Mutating a minibinder against a PadR-domain protein

The target was the transcription regulator PadR N-terminal domain-containing protein from Sporosarcina.

Target sequence: MNIPSFQQAVGFSVGDALAMFLLRSILERENYSRALYEQFNLEFPGRSVSYEYVARTANYLEKDGFLSSQIEGRKKIFRVTGEGIKRLQEYEKVYAHRFSEVSTVIDRFYYFLTRNGLPAQGEVEPLHEDFRSFISKLLSVKDVVRFMALRLSLTRPSFYMAEVQDQLNSLFGWAPSNGYMYNVAREMEETNVLVGYWPDERRTVRILYKTEESEHFYGIVAASLTERVTQVRKYLHYVLRVVSDEEAM

Starting binder sequence: SSKSGLTKDDIKKLKKLAKKAKKGDKKAMKELKAYIKKLLDRMVKNGNISPRFALTIGFKALYALFDLDDEDNFYAKSALDRALDELMS

In silico complex, binder last:
């Protein structure tokens, strides 16, 4: 099976979501670009796309053989080809697992941040390595690290970034690399959001503490992360409906 | 026009630097960071904004600029725009 757009996306782009929406929607009812544009923006308020983007995507799908069209009056009516049906089915088969795993992580963040939605059930499983980069495309990884570091700074007398990494793995099944964690800590120290020191001359572990600015910045980061996670969660729930073989499919 | 404490030239310079910074111009990012700090310090000194508001906007803008260097964070551009809109309002 060759699905170059899926392999390129690994993280499943906005363009991939639009392409799958078009294939599914046209399979249910043949249609033209303006109607599809209106349907998409009605169903996904907050993920606005332009008419030109919708029309271009439909034309690319036709060029690639997944759609065909005919002119009815002044409207170009699209229909899904046999290859388009195969592509939609392969999308579901390849991506349903991937989106389900990532959605579980996002739902954990959502519940942790808002106390709404469904809590994580069972033990937290590490995110499969193939899907870790997908998280970085959906969230501000720096904001996730800042959020957790600031949470620890406000609930512990001191901490170090390895504890932040452990918390992220324990709670969400995912954490960025050590080098990335250190860089984020450096930014927060540079801006006096955190303060740190080396407890010994070997400089193997830097101990961090809150400052008078920590709680203020925590509020900023938590609000930003909550807004982003809420939007991503809505997106993933939509994509899961599109790629699932449940009734909605 | 002086009610926010920013001149029309200040606003034009902010928008020009922000446009360049969003295209990846590292020099513009550094200039924008310094310029925002200068404007916020002046606005606080002149009583146009509170120190707490300056701190909030400063953090939002500065961290959006940090995030522009993260090639996977395509939300940094909108975060910068929102922070600058708050500054100019």
């Amino acid at each position: 099976m060759n699905i170059p757009s899926f392999q390129q996306a690994v993280g499943f782009s906005v363009g991939d979501a639009l392409a799958m929406f078009l294939l599914r929607s046209i399979l249910e009812r043949e249609n033209y670009s303006r109607a599809l544009y209106e349907q998409f923006n009605l169903e996904f308020p907050g993920r606005s796309v332009s008419y030109e983007y919708v029309a271009r995507t439909a034309n690319y799908l036709e060029k690639d053989g997944f759609l065909s069209s005919q002119i009815e009056g002044r409207k170009k009516i699209f229909r899904v080809t046999g290859e388009g049906i195969k592509r939609l089915q392969e999308y579901e088969k390849v991506y349903a697992h991937r989106f389900s795993e990532v959605s579980t992580v996002i739902d954990r963040f959502y519940y942790f941040l808002t106390r709404n939605g469904l809590p994580a059930q069972g033990e937290v499983e590490p995110l499969h390595e193939d899907f870790r980069s997908f998280i970085s495309k959906l969230l501000s990884v720096k904001d996730v690290v800042r959020f957790m570091a600031l949470r620890l700074s406000l609930t512990r007398p001191s901490f170090y970034m390895a504890e932040v990494q452990d918390q992220l793995n324990s709670l969400f099944g995912w954490a960025p690399s050590n080098g990335y964690m250190y860089n984020v800590a450096r930014e927060m120290e540079e801006t006096n959001v955190l303060v740190g020191y080396w407890p010994d001359e070997r400089r193997t572990v830097r101990i961090l503490y809150k400052t008078e600015e920590s709680e203020h910045f925590y509020g900023i980061v938590a609000a930003s992360l909550t807004e982003r996670v809420t939007q991503v969660r809505k997106y993933l729930h939509y994509v899961l409906r599109v790629v699932s073989d449940e009734e909605a499919m | 026009s002086s009610k926010s404490g920013l001149t029309k030239d200040d606003i034009k310079k902010l928008k020009k630097l922000a446009k360049k910074a969003k295209k990846g111009d590292k020099k513009a990012m550094k200039e924008l960071k310094a310029y925002i700090k200068k404007l916020l310090d002046r606005m606080v000194k002149n009583g146009n904004i509170s120190p707490r508001f300056a701190l909030t906007i400063g953090f939002k803008a500065l961290y959006a600029l940090f995030d522009l260097d993260d090639e996977d964070n395509f939300y940094a551009k909108s975060a910068l725009d929102r922070a600058l809109d708050e500054l100019m309002s």

All structures and outcomes here are computed predictions, and none has been checked by experiment.

Round 1 introduced F66R into helix 3 of the binder, where the phenylalanine lay against target E187 and T191. The mutation was predicted to weaken binding, so the starting design remained the running best. The variant could not be placed reliably on the target. Although arginine might seem a natural partner for a glutamate, a flat ring probably suited the nonpolar parts of these side chains better.

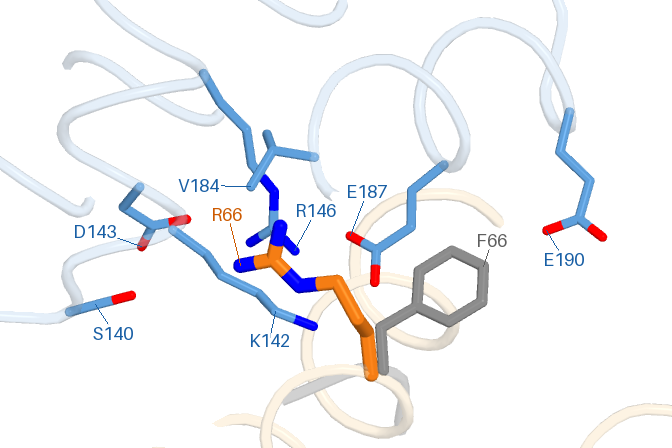
F66R overlaid on the earlier pose, with the old side chain gray, the new one orange and target residues, including K142, R146, E187 and E190, blue. Only one of the repeated predictions is pictured each time, with dashes for its possible hydrogen bonds; only those that persist from model to model count as bonds in the text.

Round 2 tried K60E, reversing the charge of a helix 3 lysine that rested on target I220. Predicted binding weakened sharply, and the mutation was dropped. No dependable complex emerged. Lysine's long hydrocarbon stem can cover an isoleucine while holding its charge away, which the shorter glutamate may have been unable to do.

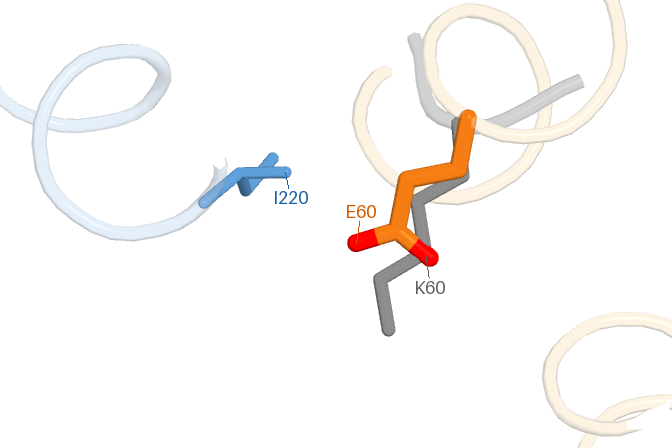
K60E overlaid on the earlier pose beside target I220.

Round 3 combined F53H and L55K in helix 3. Binder F53 had no persistent contact with the target, while L55 leaned on target H216. The pair was predicted to strengthen binding and became the running best. H53 also found no lasting partner, but K55 lay along target E213 and formed a salt bridge with it, and binder D70 settled against target Y180. The new charge pair was a plausible reason, though neither mutation was tried alone.

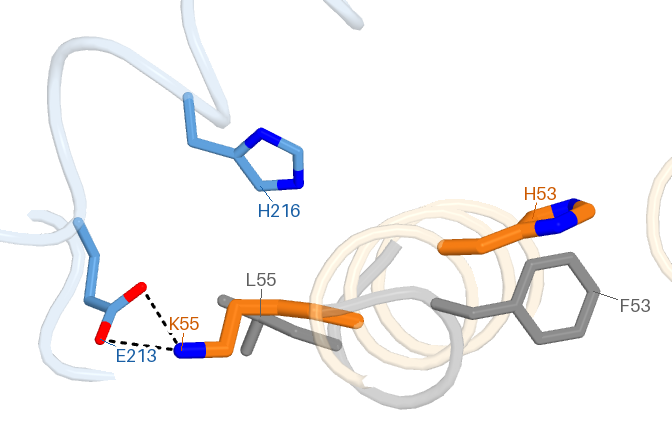
L55K and F53H with target E213 and H216.

In round 4, N73L replaced a binder loop asparagine that hydrogen-bonded to target S140. This was predicted to weaken binding greatly and was not kept. The variant's position on the target was uncertain. A leucine side chain cannot form hydrogen bonds, so the loop probably lost a polar anchor.

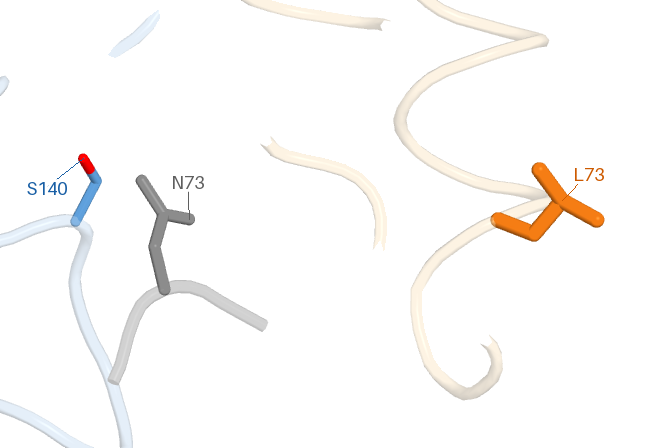
N73L superimposed on the earlier pose next to target S140.

Round 5 paired F59Y with D70I. Binder F59, in helix 3, sat among target V193, H216, F217 and I220, and the loop residue D70 touched and hydrogen-bonded to target Y180. Modelled binding was much weaker, leaving the running best unchanged. There was no trustworthy structure to inspect. A hydroxyl pushed into a largely hydrophobic patch, the loss of the aspartate's hydrogen bond, or both could have been responsible.

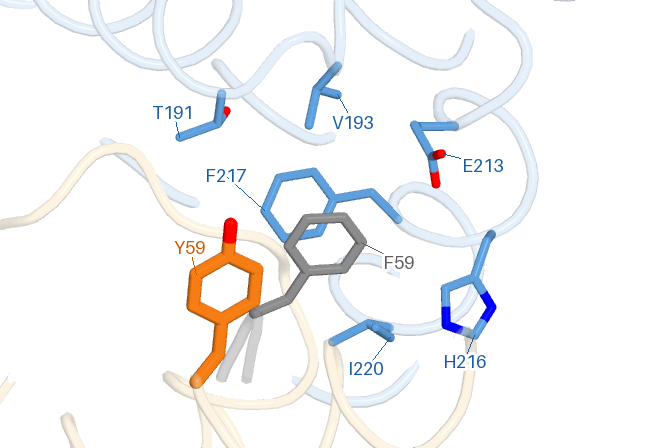
F59Y overlaid on the earlier pose among target V193, H216, F217 and I220.

Round 6 changed the same phenylalanine alone, with F59V removing the ring that met target V193, H216, F217 and I220. The mutation was predicted to weaken binding severely, and F59 stayed. The bound arrangement was unresolved. Valine is hydrophobic but short and branched, which suggested that this patch needed the ring's reach and shape as well as its nonpolar character.

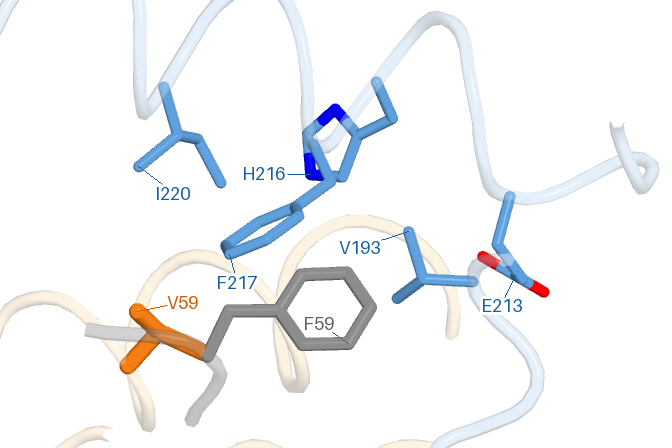
F59V superimposed on the earlier pose, with target V193, H216, F217 and I220.

Round 7 tested K55Y at the binder lysine that formed a salt bridge with target E213. Predicted binding weakened, so the lysine was retained. Tyrosine still lay against E213 but could not pair with its charge. Elsewhere, binder Y75 gained a hydrogen bond to target R228, and binder F59 lost contact with target H216. Together with round 3, this suggested that positive charge served position 55 better than bulk.

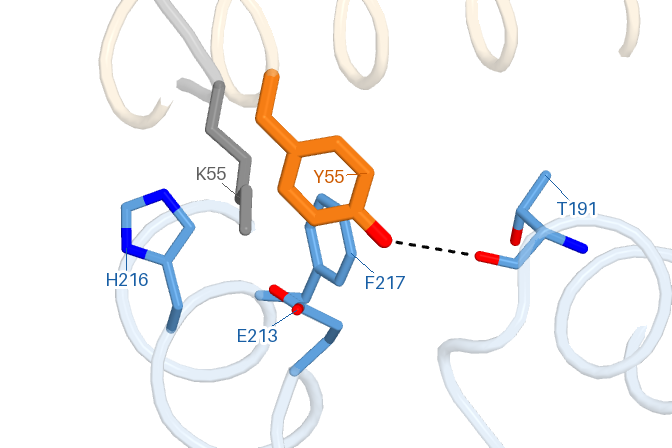
K55Y with target E213, H216 and F217.

Round 8 made L62T in helix 3, where the leucine pressed against target T191. The mutation was predicted to strengthen binding greatly and joined F53H and L55K in the running best. T62 only grazed T191. Binder K33 gained a salt bridge to target E190, while binder F59 and D70 no longer nestled against target H216 and Y180, respectively. A smaller, more polar side chain may have let the binder seat more comfortably, but the contacts did not clearly explain so large a gain.

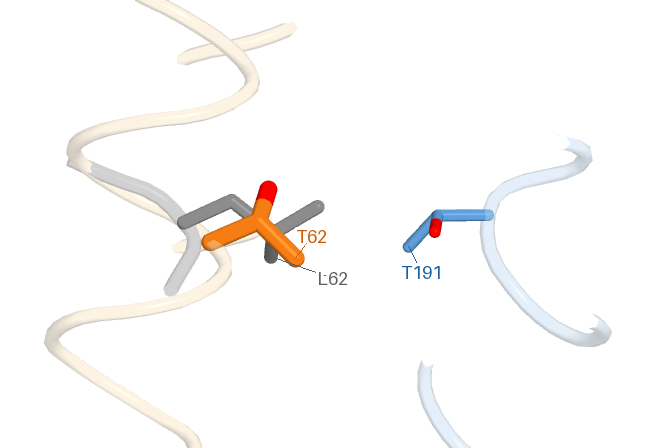
L62T beside target T191.

Round 9 placed S78E in binder helix 4, at a serine with no consistent target contact. Modelled binding strengthened, and the mutation was carried into the running best. E78 formed a salt bridge with target R228, and binder R82, a helical turn away, gained one with target E227. The longer, acidic side chain apparently helped this helix engage a neighbouring pair of opposite charges on the target.

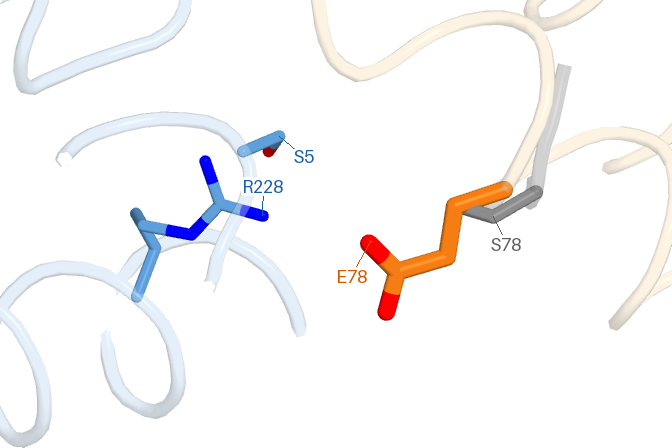
S78E with target S5 and R228.

Round 10 brought F66Y and D67E together in helix 3. Binder F66 covered target E187 and T191, while D67 formed a salt bridge with target R146, close to the like charge of target D143. The combination was predicted to weaken binding and was set aside. Y66 kept the ring's contacts and hydrogen-bonded to target E190 and, through its backbone, to target K142. E67 kept the salt bridge and added a hydrogen bond to target S140. These contacts did not explain the loss, though new polar bonds do not always repay the cost of displacing water.

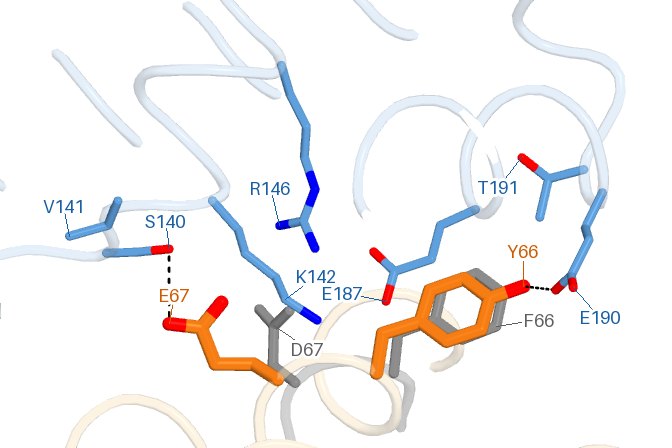
F66Y and D67E with target S140, K142, R146, E187, E190 and T191.

In round 11, F59D and F66H were made together. In the running best, binder F59 now touched target V193, E213, F217 and I220, and F66 still met target E187 and T191. Predicted binding was far weaker, and both phenylalanines stayed. No reliable binding mode was found. Burying an aspartate among hydrophobic residues and near target E213 was probably costly, but its effect could not be separated from the histidine's.

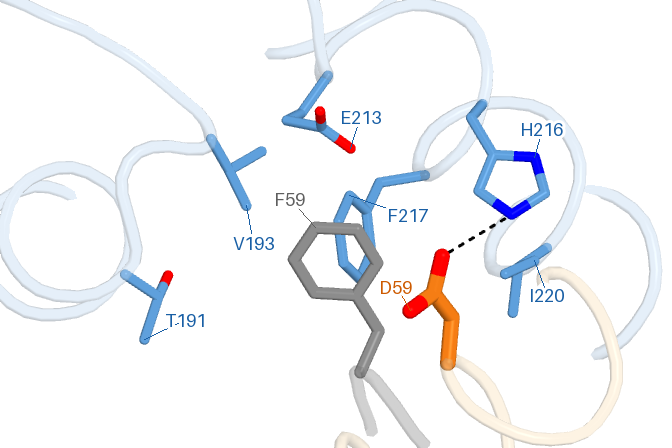
F59D among target V193, E213, F217 and I220.

Round 12 used F59R alone, putting a positive side chain where the ring had contacted target V193, E213, F217 and I220. This too was predicted to weaken binding greatly, and it was discarded. The complex was too uncertain for contacts to be assigned. Any attraction to target E213 apparently could not make up for losing the ring's fit against the nonpolar residues.

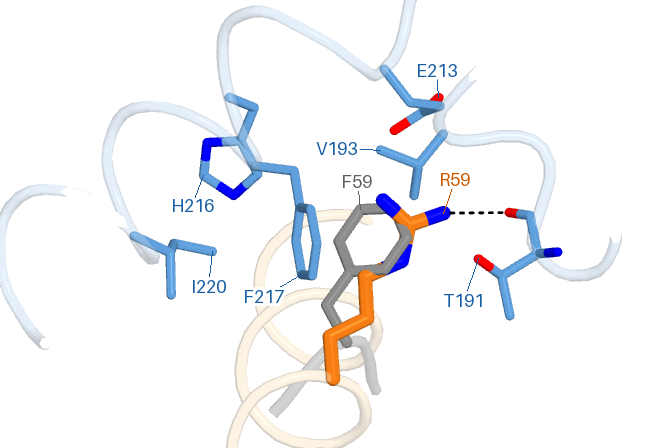
F59R with target V193, E213, F217 and I220.

Round 13 combined T56V and F59M. Binder T56, in helix 3, hydrogen-bonded to target H216 and touched target I220, next to the patch occupied by F59. A large weakening of binding was predicted, and the running best stood. V56 retained the I220 contact without the hydrogen bond. M59 met target T191, V193 and F217 but no longer E213 or I220, and binder Y63 stopped resting against target E187. Either the missing hydroxyl or the exchange of a rigid ring for a flexible chain could have contributed.

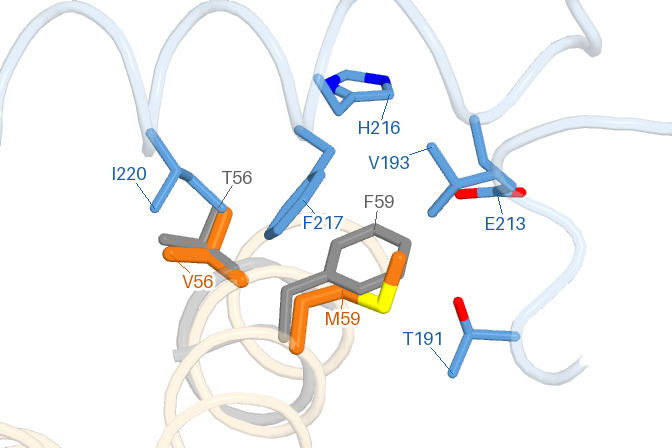
F59M and T56V with target T191, V193, H216, F217 and I220.

Round 14 applied R52T and T56L in helix 3. Binder R52 lay against target H216, while T56 hydrogen-bonded to that histidine and contacted target I220. Together the mutations were predicted to weaken binding sharply, and neither was kept. The variant had no well-defined placement. Shortening residue 52 and removing the hydroxyl at 56 may both have loosened the hold on the histidine.

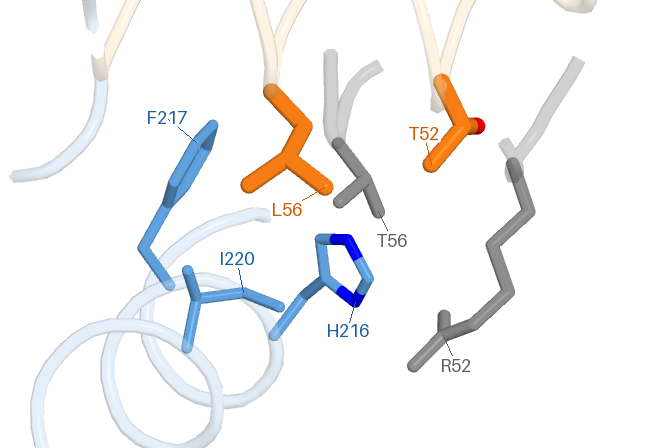
T56L and R52T with target H216, F217 and I220.

Round 15 isolated position 56 with T56Q, again replacing the threonine that engaged target H216 and I220. Computed binding weakened, so T56 remained. Glutamine still touched I220 but made no hydrogen bond to H216. Polarity alone seemed insufficient, probably because the short threonine held its hydroxyl at a distance that suited the histidine.

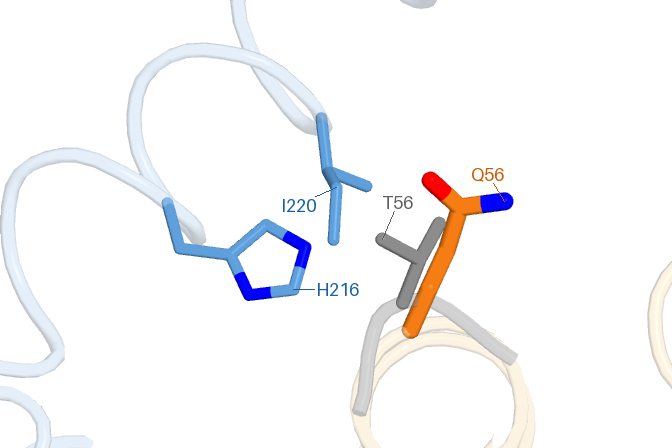
T56Q beside target H216 and I220.

Round 16 introduced F66T at the binder ring spanning target E187 and T191. It was predicted to weaken binding and was left out. T66 reached only E187, and binder Y63 lost its close packing with that glutamate. Threonine was likely too small to cover the same surface, and the ring may also have helped to position Y63.

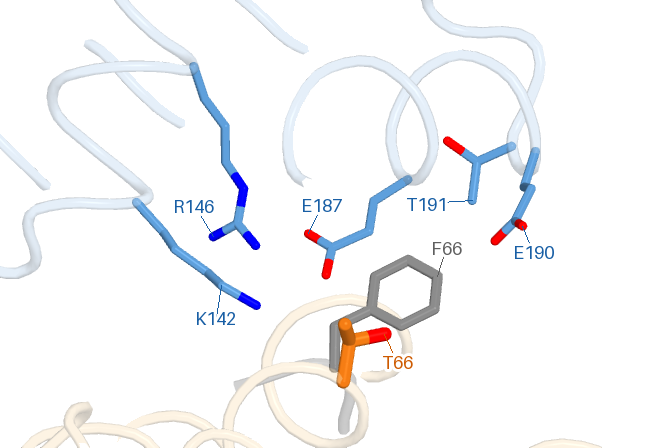
F66T with target E187, E190 and T191.

Round 17 joined F66L with F74E. Binder F66 rested on target E187 and T191, and the loop residue F74 on target S5. The modelled result was weaker binding, and the running best was retained. L66 merely brushed T191, and E74 had no stable partner. Binder Y63 lost both its packing against target E187 and its hydrogen bond to that residue's backbone. Binder D70 gained a salt bridge with target K142 but also came near the like charge of E187. Losing either ring could have contributed to the decline.

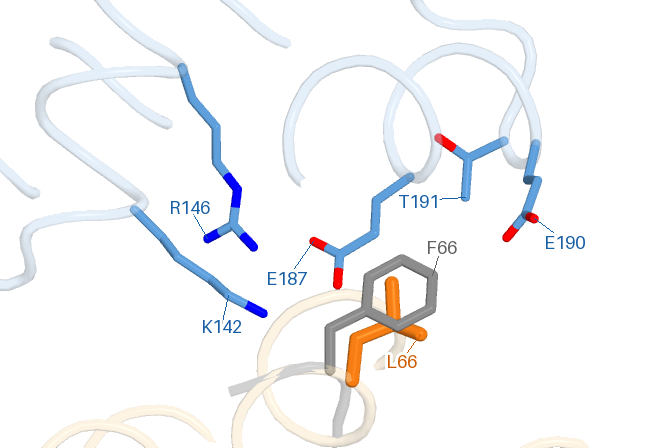
F66L with target K142, E187 and T191.

Round 18 tested F59R with R82V. Binder F59 lay among target V193, E213, F217 and I220, and R82, in helix 4, formed a salt bridge with target E227. The pair was predicted to weaken binding severely and was not adopted. Its position on the target could not be established. F59R alone had already caused a large loss, so the round said little about the value of the R82 salt bridge.

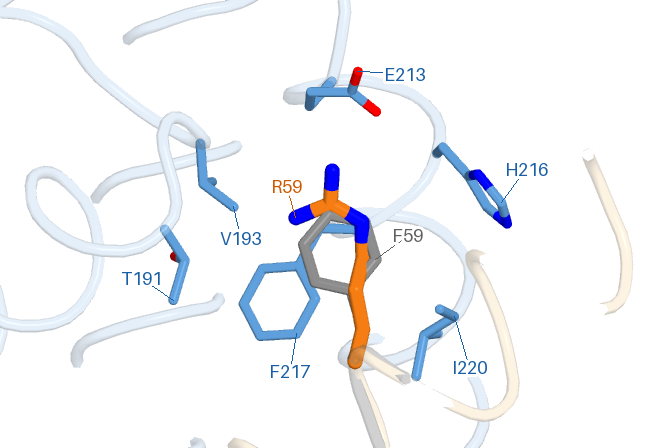
F59R overlaid on the earlier pose among target V193, E213, F217 and I220.

The best design overall was the one from round 9, carrying F53H, L55K, L62T and S78E. Its interface was modelled with confidence, and it was predicted to bind much more strongly than the starting design.

Final binder sequence: SSKSGLTKDDIKKLKKLAKKAKKGDKKAMKELKAYIKKLLDRMVKNGNISPRHAKTIGFKATYALFDLDDEDNFYAKEALDRALDELMS

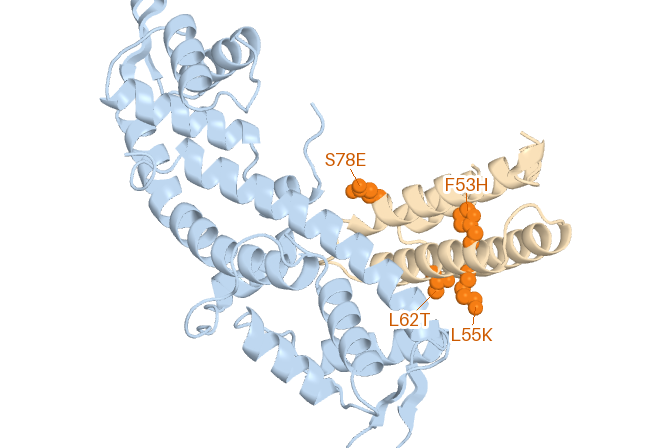
The whole final complex, with the target pale blue, the binder pale orange and the side chains that differ from the start as orange spheres.

Overall, the predictions favored an interface built on the aromatic face of binder helix 3. Phenylalanine was preferred at 59, against target V193, F217 and I220, and every variant that replaced it fared far worse. It was also preferred at 66, over target E187 and T191. Between them, binder Y63 contacted target R146, E187, M188, T191 and F217, while Y75 in helix 4 met target F6, K137 through S140, and R228. Neither tyrosine was mutated, so their importance was inferred from contacts alone.

Around this core, the predictions favored threonine at 56 to hydrogen-bond with target H216, lysine at 60 against target I220, asparagine at 73 for target S140, and threonine over leucine at 62 beside target T191. They also favored complementary charges, with glutamate at 78 facing target R228 and lysine at 55 facing target E213. The best design further paired binder K33, D67 and R82 with target charges, though the value of those salt bridges was not isolated. The changes to avoid were small or charged residues in place of the phenylalanines at 59 and 66, an acid at 60, and side chains that gave up the hydrogen bonds at 56 and 73.